The target is a bacterial acyl carrier protein, one of a family that shuttles growing acyl chains between enzymes.

Target sequence: METKFLEQFTELLEMEQPVKLNDIFREYENWDSLAYLSVISFVDEEYGIVIPREEFGKMKTVKDIIDYIAANS

Starting nanobody: QVQLVESGGGMVQPGGSLRLSCAASGFTISESFMAWVRRAPGKGPEWVSTILGRRDYAYYADSVKGRFTISRDNAKNTLYLQMNSLKPEDTALYYCARFELPKTGDSFRIIRYWGQGTQVTVSS

Predicted complex (target, then binder):
């Protein structure tokens, strides 16, 4: 799950280098409101999980997203 | 073929309301990720609101939360944005957008479809 997620997340955000678990995703140079939209839509489509905006606001790292998915799967 | 046609824009005074419509054809909006995105003069696109495809869960940008409501009418295959308490900062070209999340063996990309936009101008 983590390896596949990291690959998909890298491509979703069009990152030049593979994303890492401890990356702080809001510090990415290309992070914006469309990146946010892409992530919530991807998680819903791929994992069937709705991340409420308030819960997403608490997340800092890529691992936080993965942990949320695992806890709500 | 996918088409998105926005309407309902216009001029309105601050504090006013408008309801935007997006007539969709070539796909079913109830099974799609739909969004409203706006582009103010001289600025890049700003996400406004999203409704999840198979759910009635909506997301809003902080700048519009509490003032705007996204909804859809599946029988008419139409997406709506109810805009209340409008401010001059809401002046923009508003686009209806559809996102597709194609899955391929070696790559993953979001494909976005856009309408032509409907102008909203908030001015005293």
């Amino acid at each position: 799950m983590e390896t596949k997620f990291l690959e998909q997340f890298t491509e979703l955000l069009e990152m030049e280098q593979p994303v890492k678990l401890n990356d702080i995703f809001r510090e990415y140079e290309n992070w914006d409101s469309l990146a946010y939209l892409s992530v919530i839509s991807f998680v819903d489509e791929e994992y069937g999980i709705v991340i409420p905006r308030e819960e997403f606001g608490k997340m800092k790292t890529v691992k936080d997203i993965i942990d949320y998915i695992a806890a709500n799967s | 073929q996918v088409q998105l046609v926005e309407s309902g824009g216009g001029m309105v005074q601050p504090g006013g309301s408008l309801r935007l419509s997006c007539a969709a054809s070539g796909f079913t909006i109830s099974e799609s990720f739909m969004a409203w995105v706006r582009r103010a003069p001289g600025k890049g696109p700003e996400w406004v609101s999203t409704i999840l495809g198979r759910r009635d869960y909506a997301y809003y940008a902080d700048s519009v939360k509490g003032r705007f409501t996204i909804s859809r009418d599946n029988a008419k295959n139409t997406l709506y944005l109810q805009m209340n308490s409008l401010k001059p900062e809401d002046t923009a070209l508003y686009y209806c957008a559809r996102f597709e999340l194609p899955k391929t063996g070696d790559s993953f990309r979001i494909i976005r479809y856009w309408g032509q936009g409907t102008q909203v101008t908030v001015s005293s």

The site is largely helical, mixing nonpolar target residues such as L34, L37, I40 and F42 with acidic D44, E45 and E46. All structures and outcomes here come from computer prediction, not measurement. Numbering runs sequentially along each chain, not by an antibody scheme, and residues belong to the binder unless marked as the target's.

Problem: True or false: compared with the starting design, L52->Y, F108->V and I110->M change binding very little.

Solution: False; predicted binding improves, and all three are kept. The starting design has no reliable placement. Now Y52 in CDR2 rests on target D44 and V50, while in CDR3, V108 meets target Q8, E11, L12 and F42, and M110 meets target L12 and S38. No single mutation can take the credit.

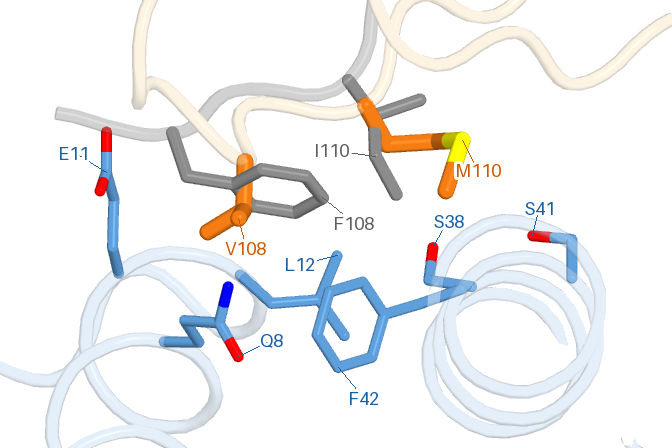
F108->V and I110->M near target L12 and F42, with old side chains gray, new ones orange and target residues blue. These views use one predicted model apiece and draw its polar contacts as dashes; some don't hold up in repeat predictions, and the text doesn't count them.

Problem: Does T50->F reduce how well the binder holds onto the target?

Solution: No, the predicted hold becomes much firmer, and F50 is carried forward. In CDR2, threonine only grazes target L37, whereas phenylalanine lies against target Y36, L37 and I40. The larger ring probably buries this nonpolar patch better. Framework V37 and W47 also gain contacts, though A35 and R55 lose some.

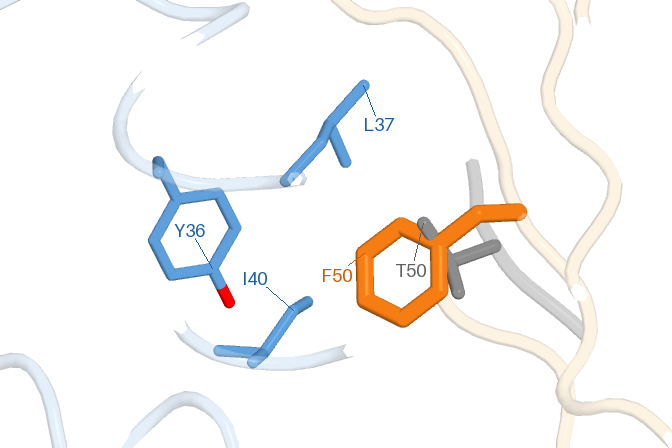
T50->F beside target Y36, L37 and I40.

Problem: What is the net effect on binding when the best design so far receives F50->L and R55->I?

Solution: A large predicted loss. The binder shifts, and L50 meets target S33, L34 and L37, leaving target Y36 and I40. Uncharged I55 touches target I40 but cannot replace arginine's salt bridge to target D44.

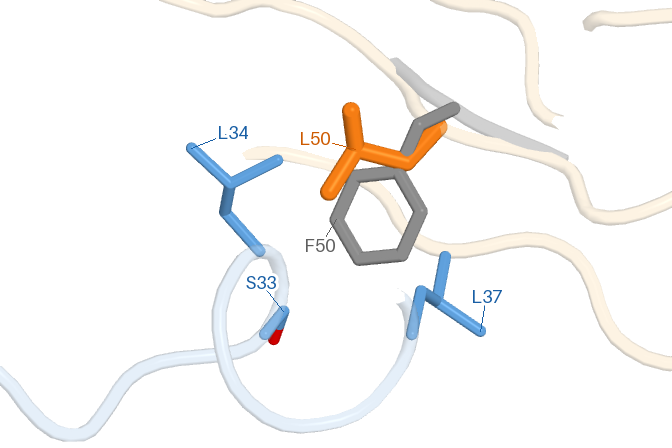
F50->L near target S33, L34 and L37, with the old binder overlaid on the new pose.

Problem: True or false: G53->Y with F99->L changes binding very little.

Solution: False; predicted binding deteriorates sharply. Y53 adds a hydrogen bond to target E45, but L99 in CDR3 keeps only target L37, where phenylalanine also covers target S38. F33 loses target L37 too. The lost packing may outweigh the new bond.

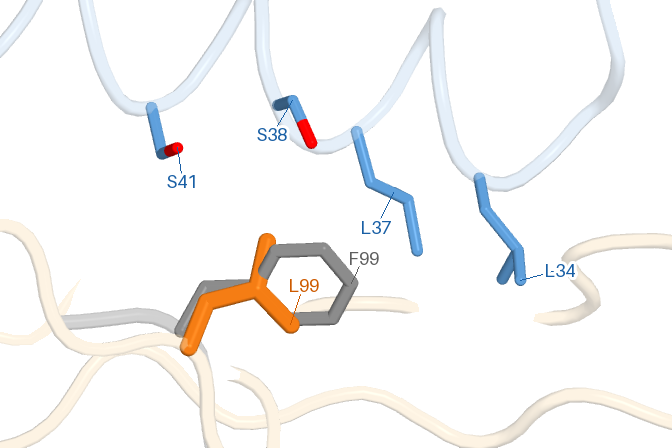
F99->L beside target L37 and S38.

Problem: Do F33->L and M110->I loosen the binder's hold?

Solution: Yes, the modelled hold is reduced. L33 in CDR1 retains target I40 and S41 but loses target L37, and F99 slips off target S38. I110 reaches the same residues as methionine.

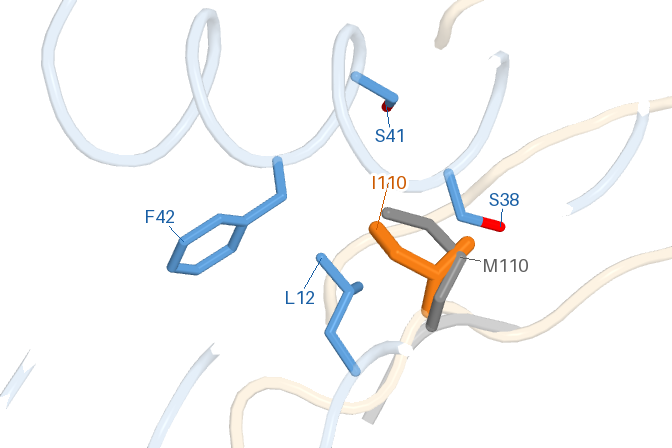
M110->I among target L12, S38 and F42.

Problem: What is the net effect of F33->L, F50->T and Y52->L?

Solution: A large loss in computed binding. Three aromatic rings give way to smaller side chains: L33 keeps only target S41, T50 only target L37, and L52 only target V50. New contacts from Y57 and Y59 apparently cannot compensate.

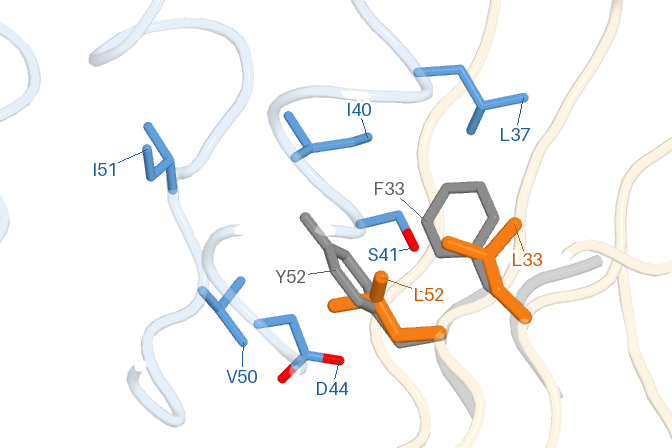
Y52->L and F33->L near target L37, S41, D44 and V50.

Problem: True or false: F50->R, Y59->R and R112->K leave binding much the same.

Solution: False; predicted binding is far weaker, with no dependable pose. Beforehand, Y59 lies against target R53 and R112 hydrogen-bonds to target S38. Placing charge in F50's nonpolar patch and beside a target arginine is plausibly unfavorable.

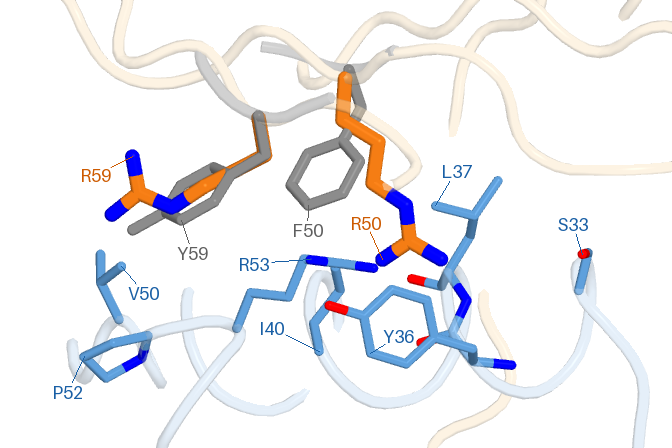
F50->R and Y59->R overlaid on the earlier pose, near target Y36, L37, I40 and R53.

Problem: Does F33->L alone reduce the binder's hold?

Solution: Yes, the predicted hold weakens. Leucine still touches target I40 and S41, but not target L37. With the mutation isolated, the likely explanation is that phenylalanine's broad ring spans helical turns that leucine cannot fully cover.

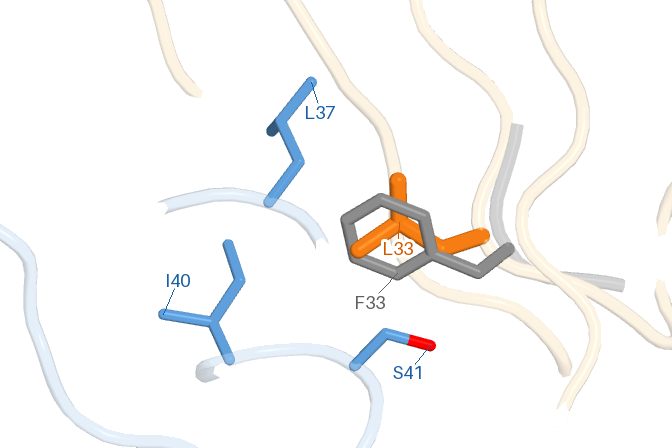
F33->L beside target L37, I40 and S41.

Problem: What is the net effect of F33->T, R55->V and V108->K?

Solution: A large predicted loss. T33 gives up the ring's packing, and V55 loses the salt bridge to target D44. K108 preserves the backbone hydrogen bond to target E11, which needs no particular side chain, but leaves target F42.

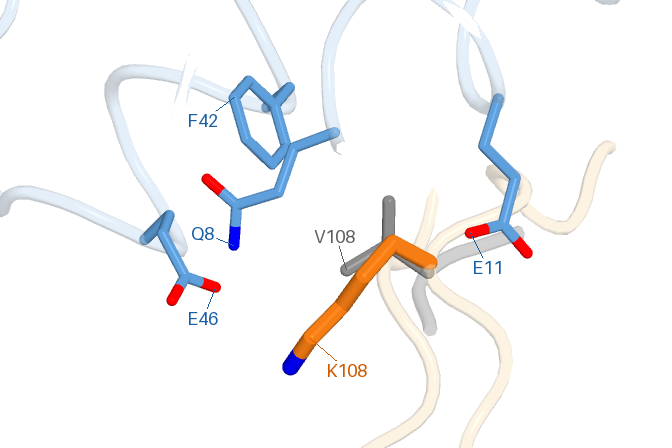
V108->K near target Q8, E11 and F42.

Problem: True or false: Y52->I with G53->N changes binding very little.

Solution: False; modelled binding falls steeply. I52 keeps target V50 but lacks tyrosine's contact with target D44, perhaps because it is shorter. N53, like glycine, only brushes the target.

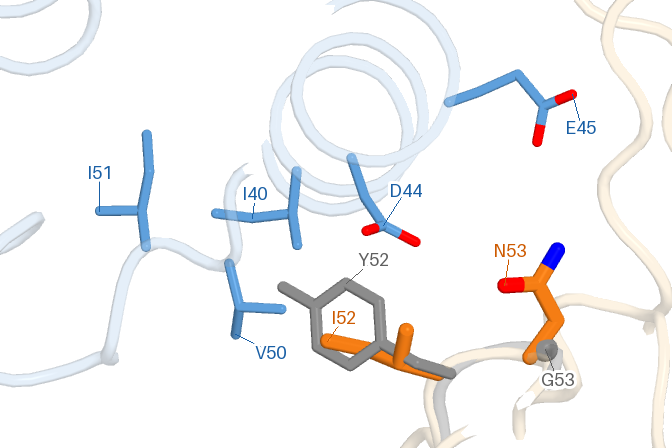
Y52->I and G53->N near target D44, E45 and V50.

Problem: Does F33->I weaken the binder's grip?

Solution: Yes, the predicted grip is far weaker, and the binder can no longer be placed reliably. Phenylalanine covers target L37, I40 and S41. Isoleucine is also nonpolar but branches near the backbone, so shape seems to matter here.

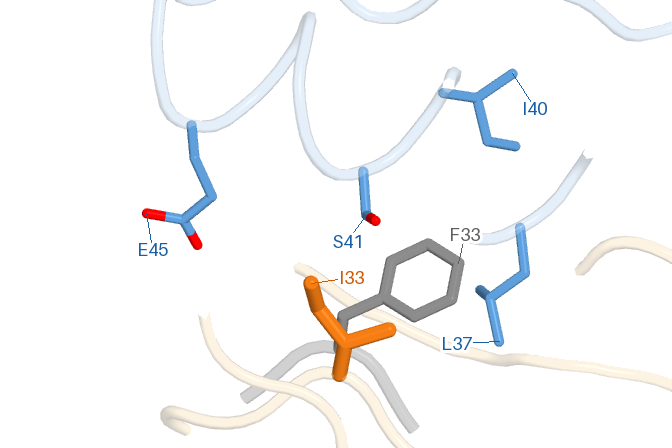
F33->I with target L37, I40 and S41.

Problem: What is the net effect of Y57->P and F99->E?

Solution: A large predicted loss, leaving no trustworthy pose. Beforehand, Y57 rests on target V50, and F99 on target L37 and S38. Proline may distort CDR2, and glutamate may be costly to bury against leucine.

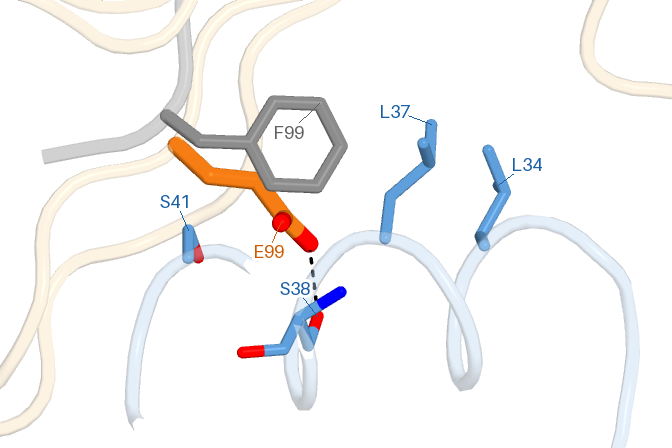
F99->E with target L34, L37 and S38.

Problem: True or false: F50->T, Y52->L and M110->I make little difference to binding.

Solution: False; predicted binding deteriorates greatly. Each restored starting residue covers less: position 50 loses target Y36 and I40, position 52 loses target D44, and position 110 loses target F42.

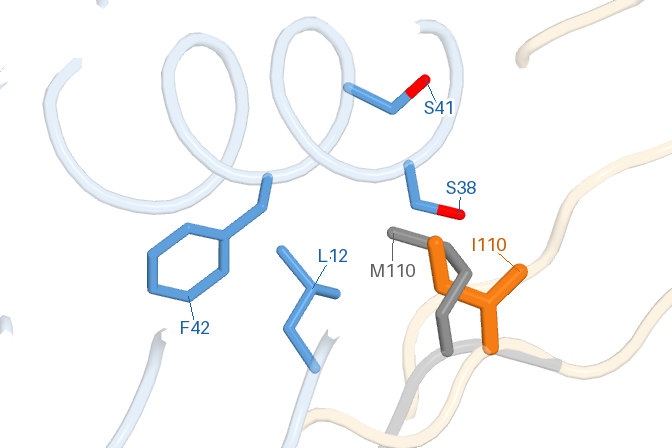
M110->I near target L12, S38 and F42.

Problem: Do Y52->M and V108->L reduce the binder's hold?

Solution: Yes, the computed hold is reduced. M52 retains tyrosine's partners, target D44 and V50. L108 stays on target Q8 and E11 but, despite being larger than valine, loses target F42. F33 also parts from target I40.

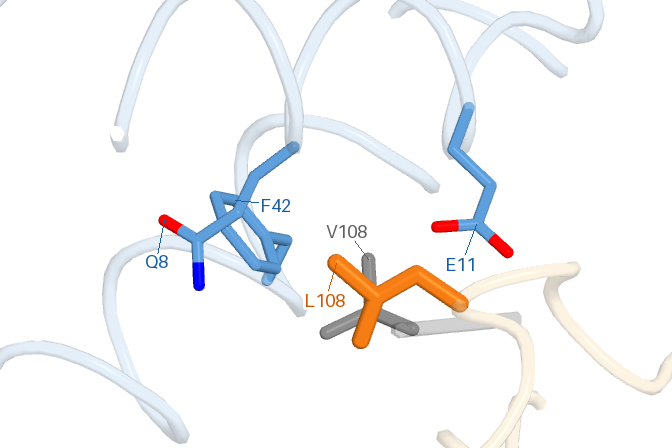
V108->L beside target Q8, E11 and F42.

Problem: What is the net effect of E100->R and P102->I?

Solution: A large predicted gain, and both join the best design so far. Neither CDR3 position touches the target consistently before or after, so their own contacts do not explain it. Elsewhere, K103 now meets target E46, D106 meets target K4, and P45 makes a backbone hydrogen bond to target S33. Removing proline may reshape the loop, and the charge reversal may suit the acidic surface.

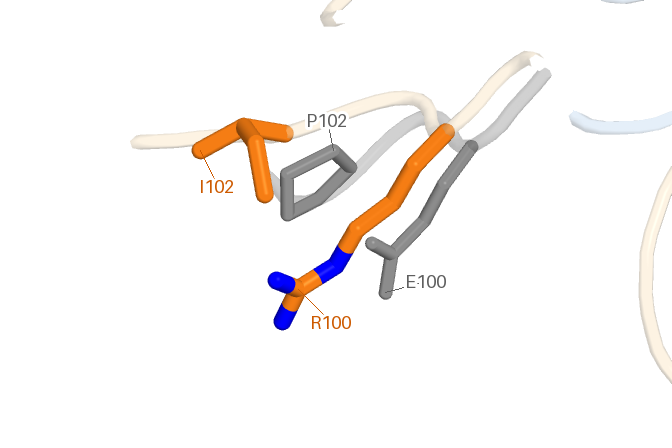
E100->R and P102->I, with no target residue near enough to draw.

Problem: True or false: compared with the best design so far, L101->R changes binding very little.

Solution: False; predicted binding drops sharply. Leucine lies against target F42, E45 and E46. Arginine forms salt bridges with both glutamates, yet K103 loses its packing with target E46 and approaches the like-charged target K4, while D106 loses contacts with target K4 and Q8. The new bridges seem to come at the expense of the surrounding loop.

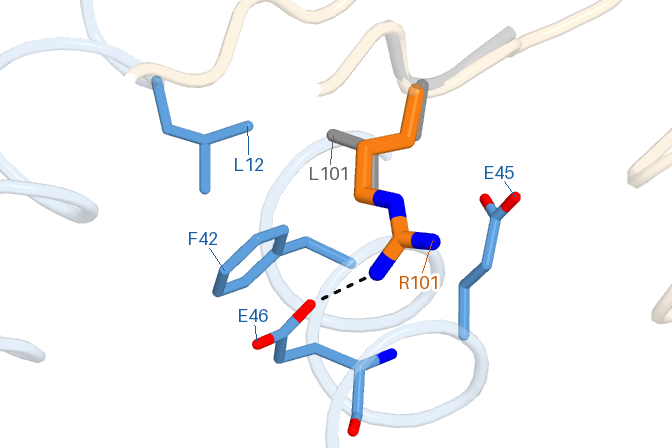
L101->R near target F42, E45 and E46.

Problem: Do F33->L, F50->Y and R55->Q loosen the binder's hold?

Solution: Yes, the predicted hold is reduced. Y50 keeps target L37 and I40 and adds a hydrogen bond to target Y36. However, L33 loses target L37, and Q55 loses the salt bridge to target D44, which R54 takes over. Since F33->L is unfavorable alone, tyrosine's own effect remains unclear.

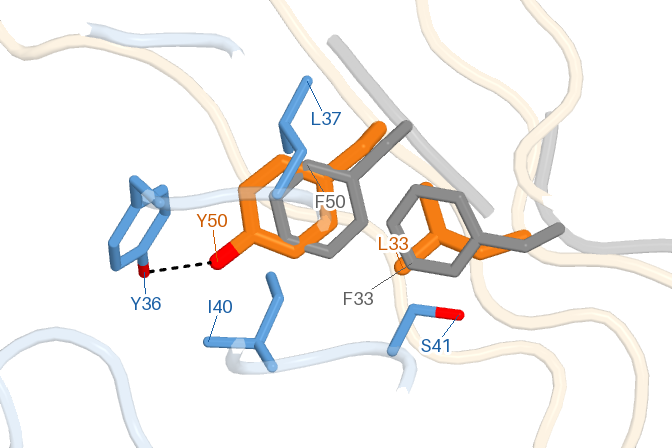
F50->Y and F33->L beside target Y36, L37, I40 and S41.

The best design overall carries T50->F, L52->Y, E100->R, P102->I, F108->V and I110->M, and is predicted to bind far better than the starting nanobody.

Final sequence: QVQLVESGGGMVQPGGSLRLSCAASGFTISESFMAWVRRAPGKGPEWVSFIYGRRDYAYYADSVKGRFTISRDNAKNTLYLQMNSLKPEDTALYYCARFRLIKTGDSVRMIRYWGQGTQVTVSS

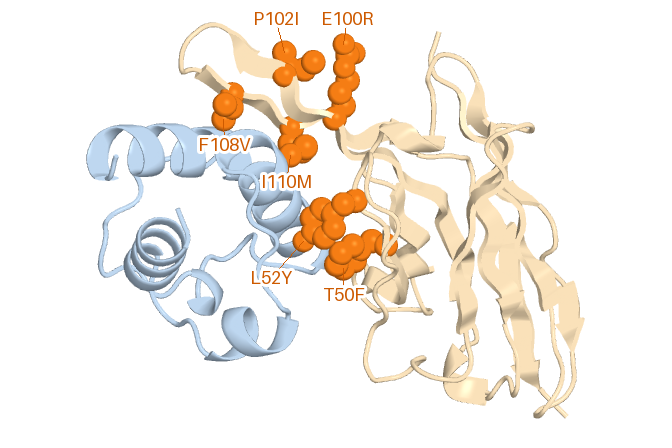
The final complex, with the target pale blue, the binder pale orange and the mutated side chains as orange spheres.

The predictions favor aromatic rings over the target's nonpolar patch: F33, F50 and F99 around target L37, with Y52 extending across target I40, D44 and V50. Around target F42, they favor nonpolar L101, compact V108 and flexible M110. Framework V37, P45 and W114 cover target L34, and W47 lies on target Y36 and L37.

Salt bridges complete the modelled interface, joining R55 to target D44, D62 to target R53, K103 to target E46 and D106 to target K4. R100 and I102 are favored as a pair, probably acting indirectly. The predictions discourage trading the rings for smaller side chains or putting charge at the nonpolar contact positions, even when it creates new salt bridges.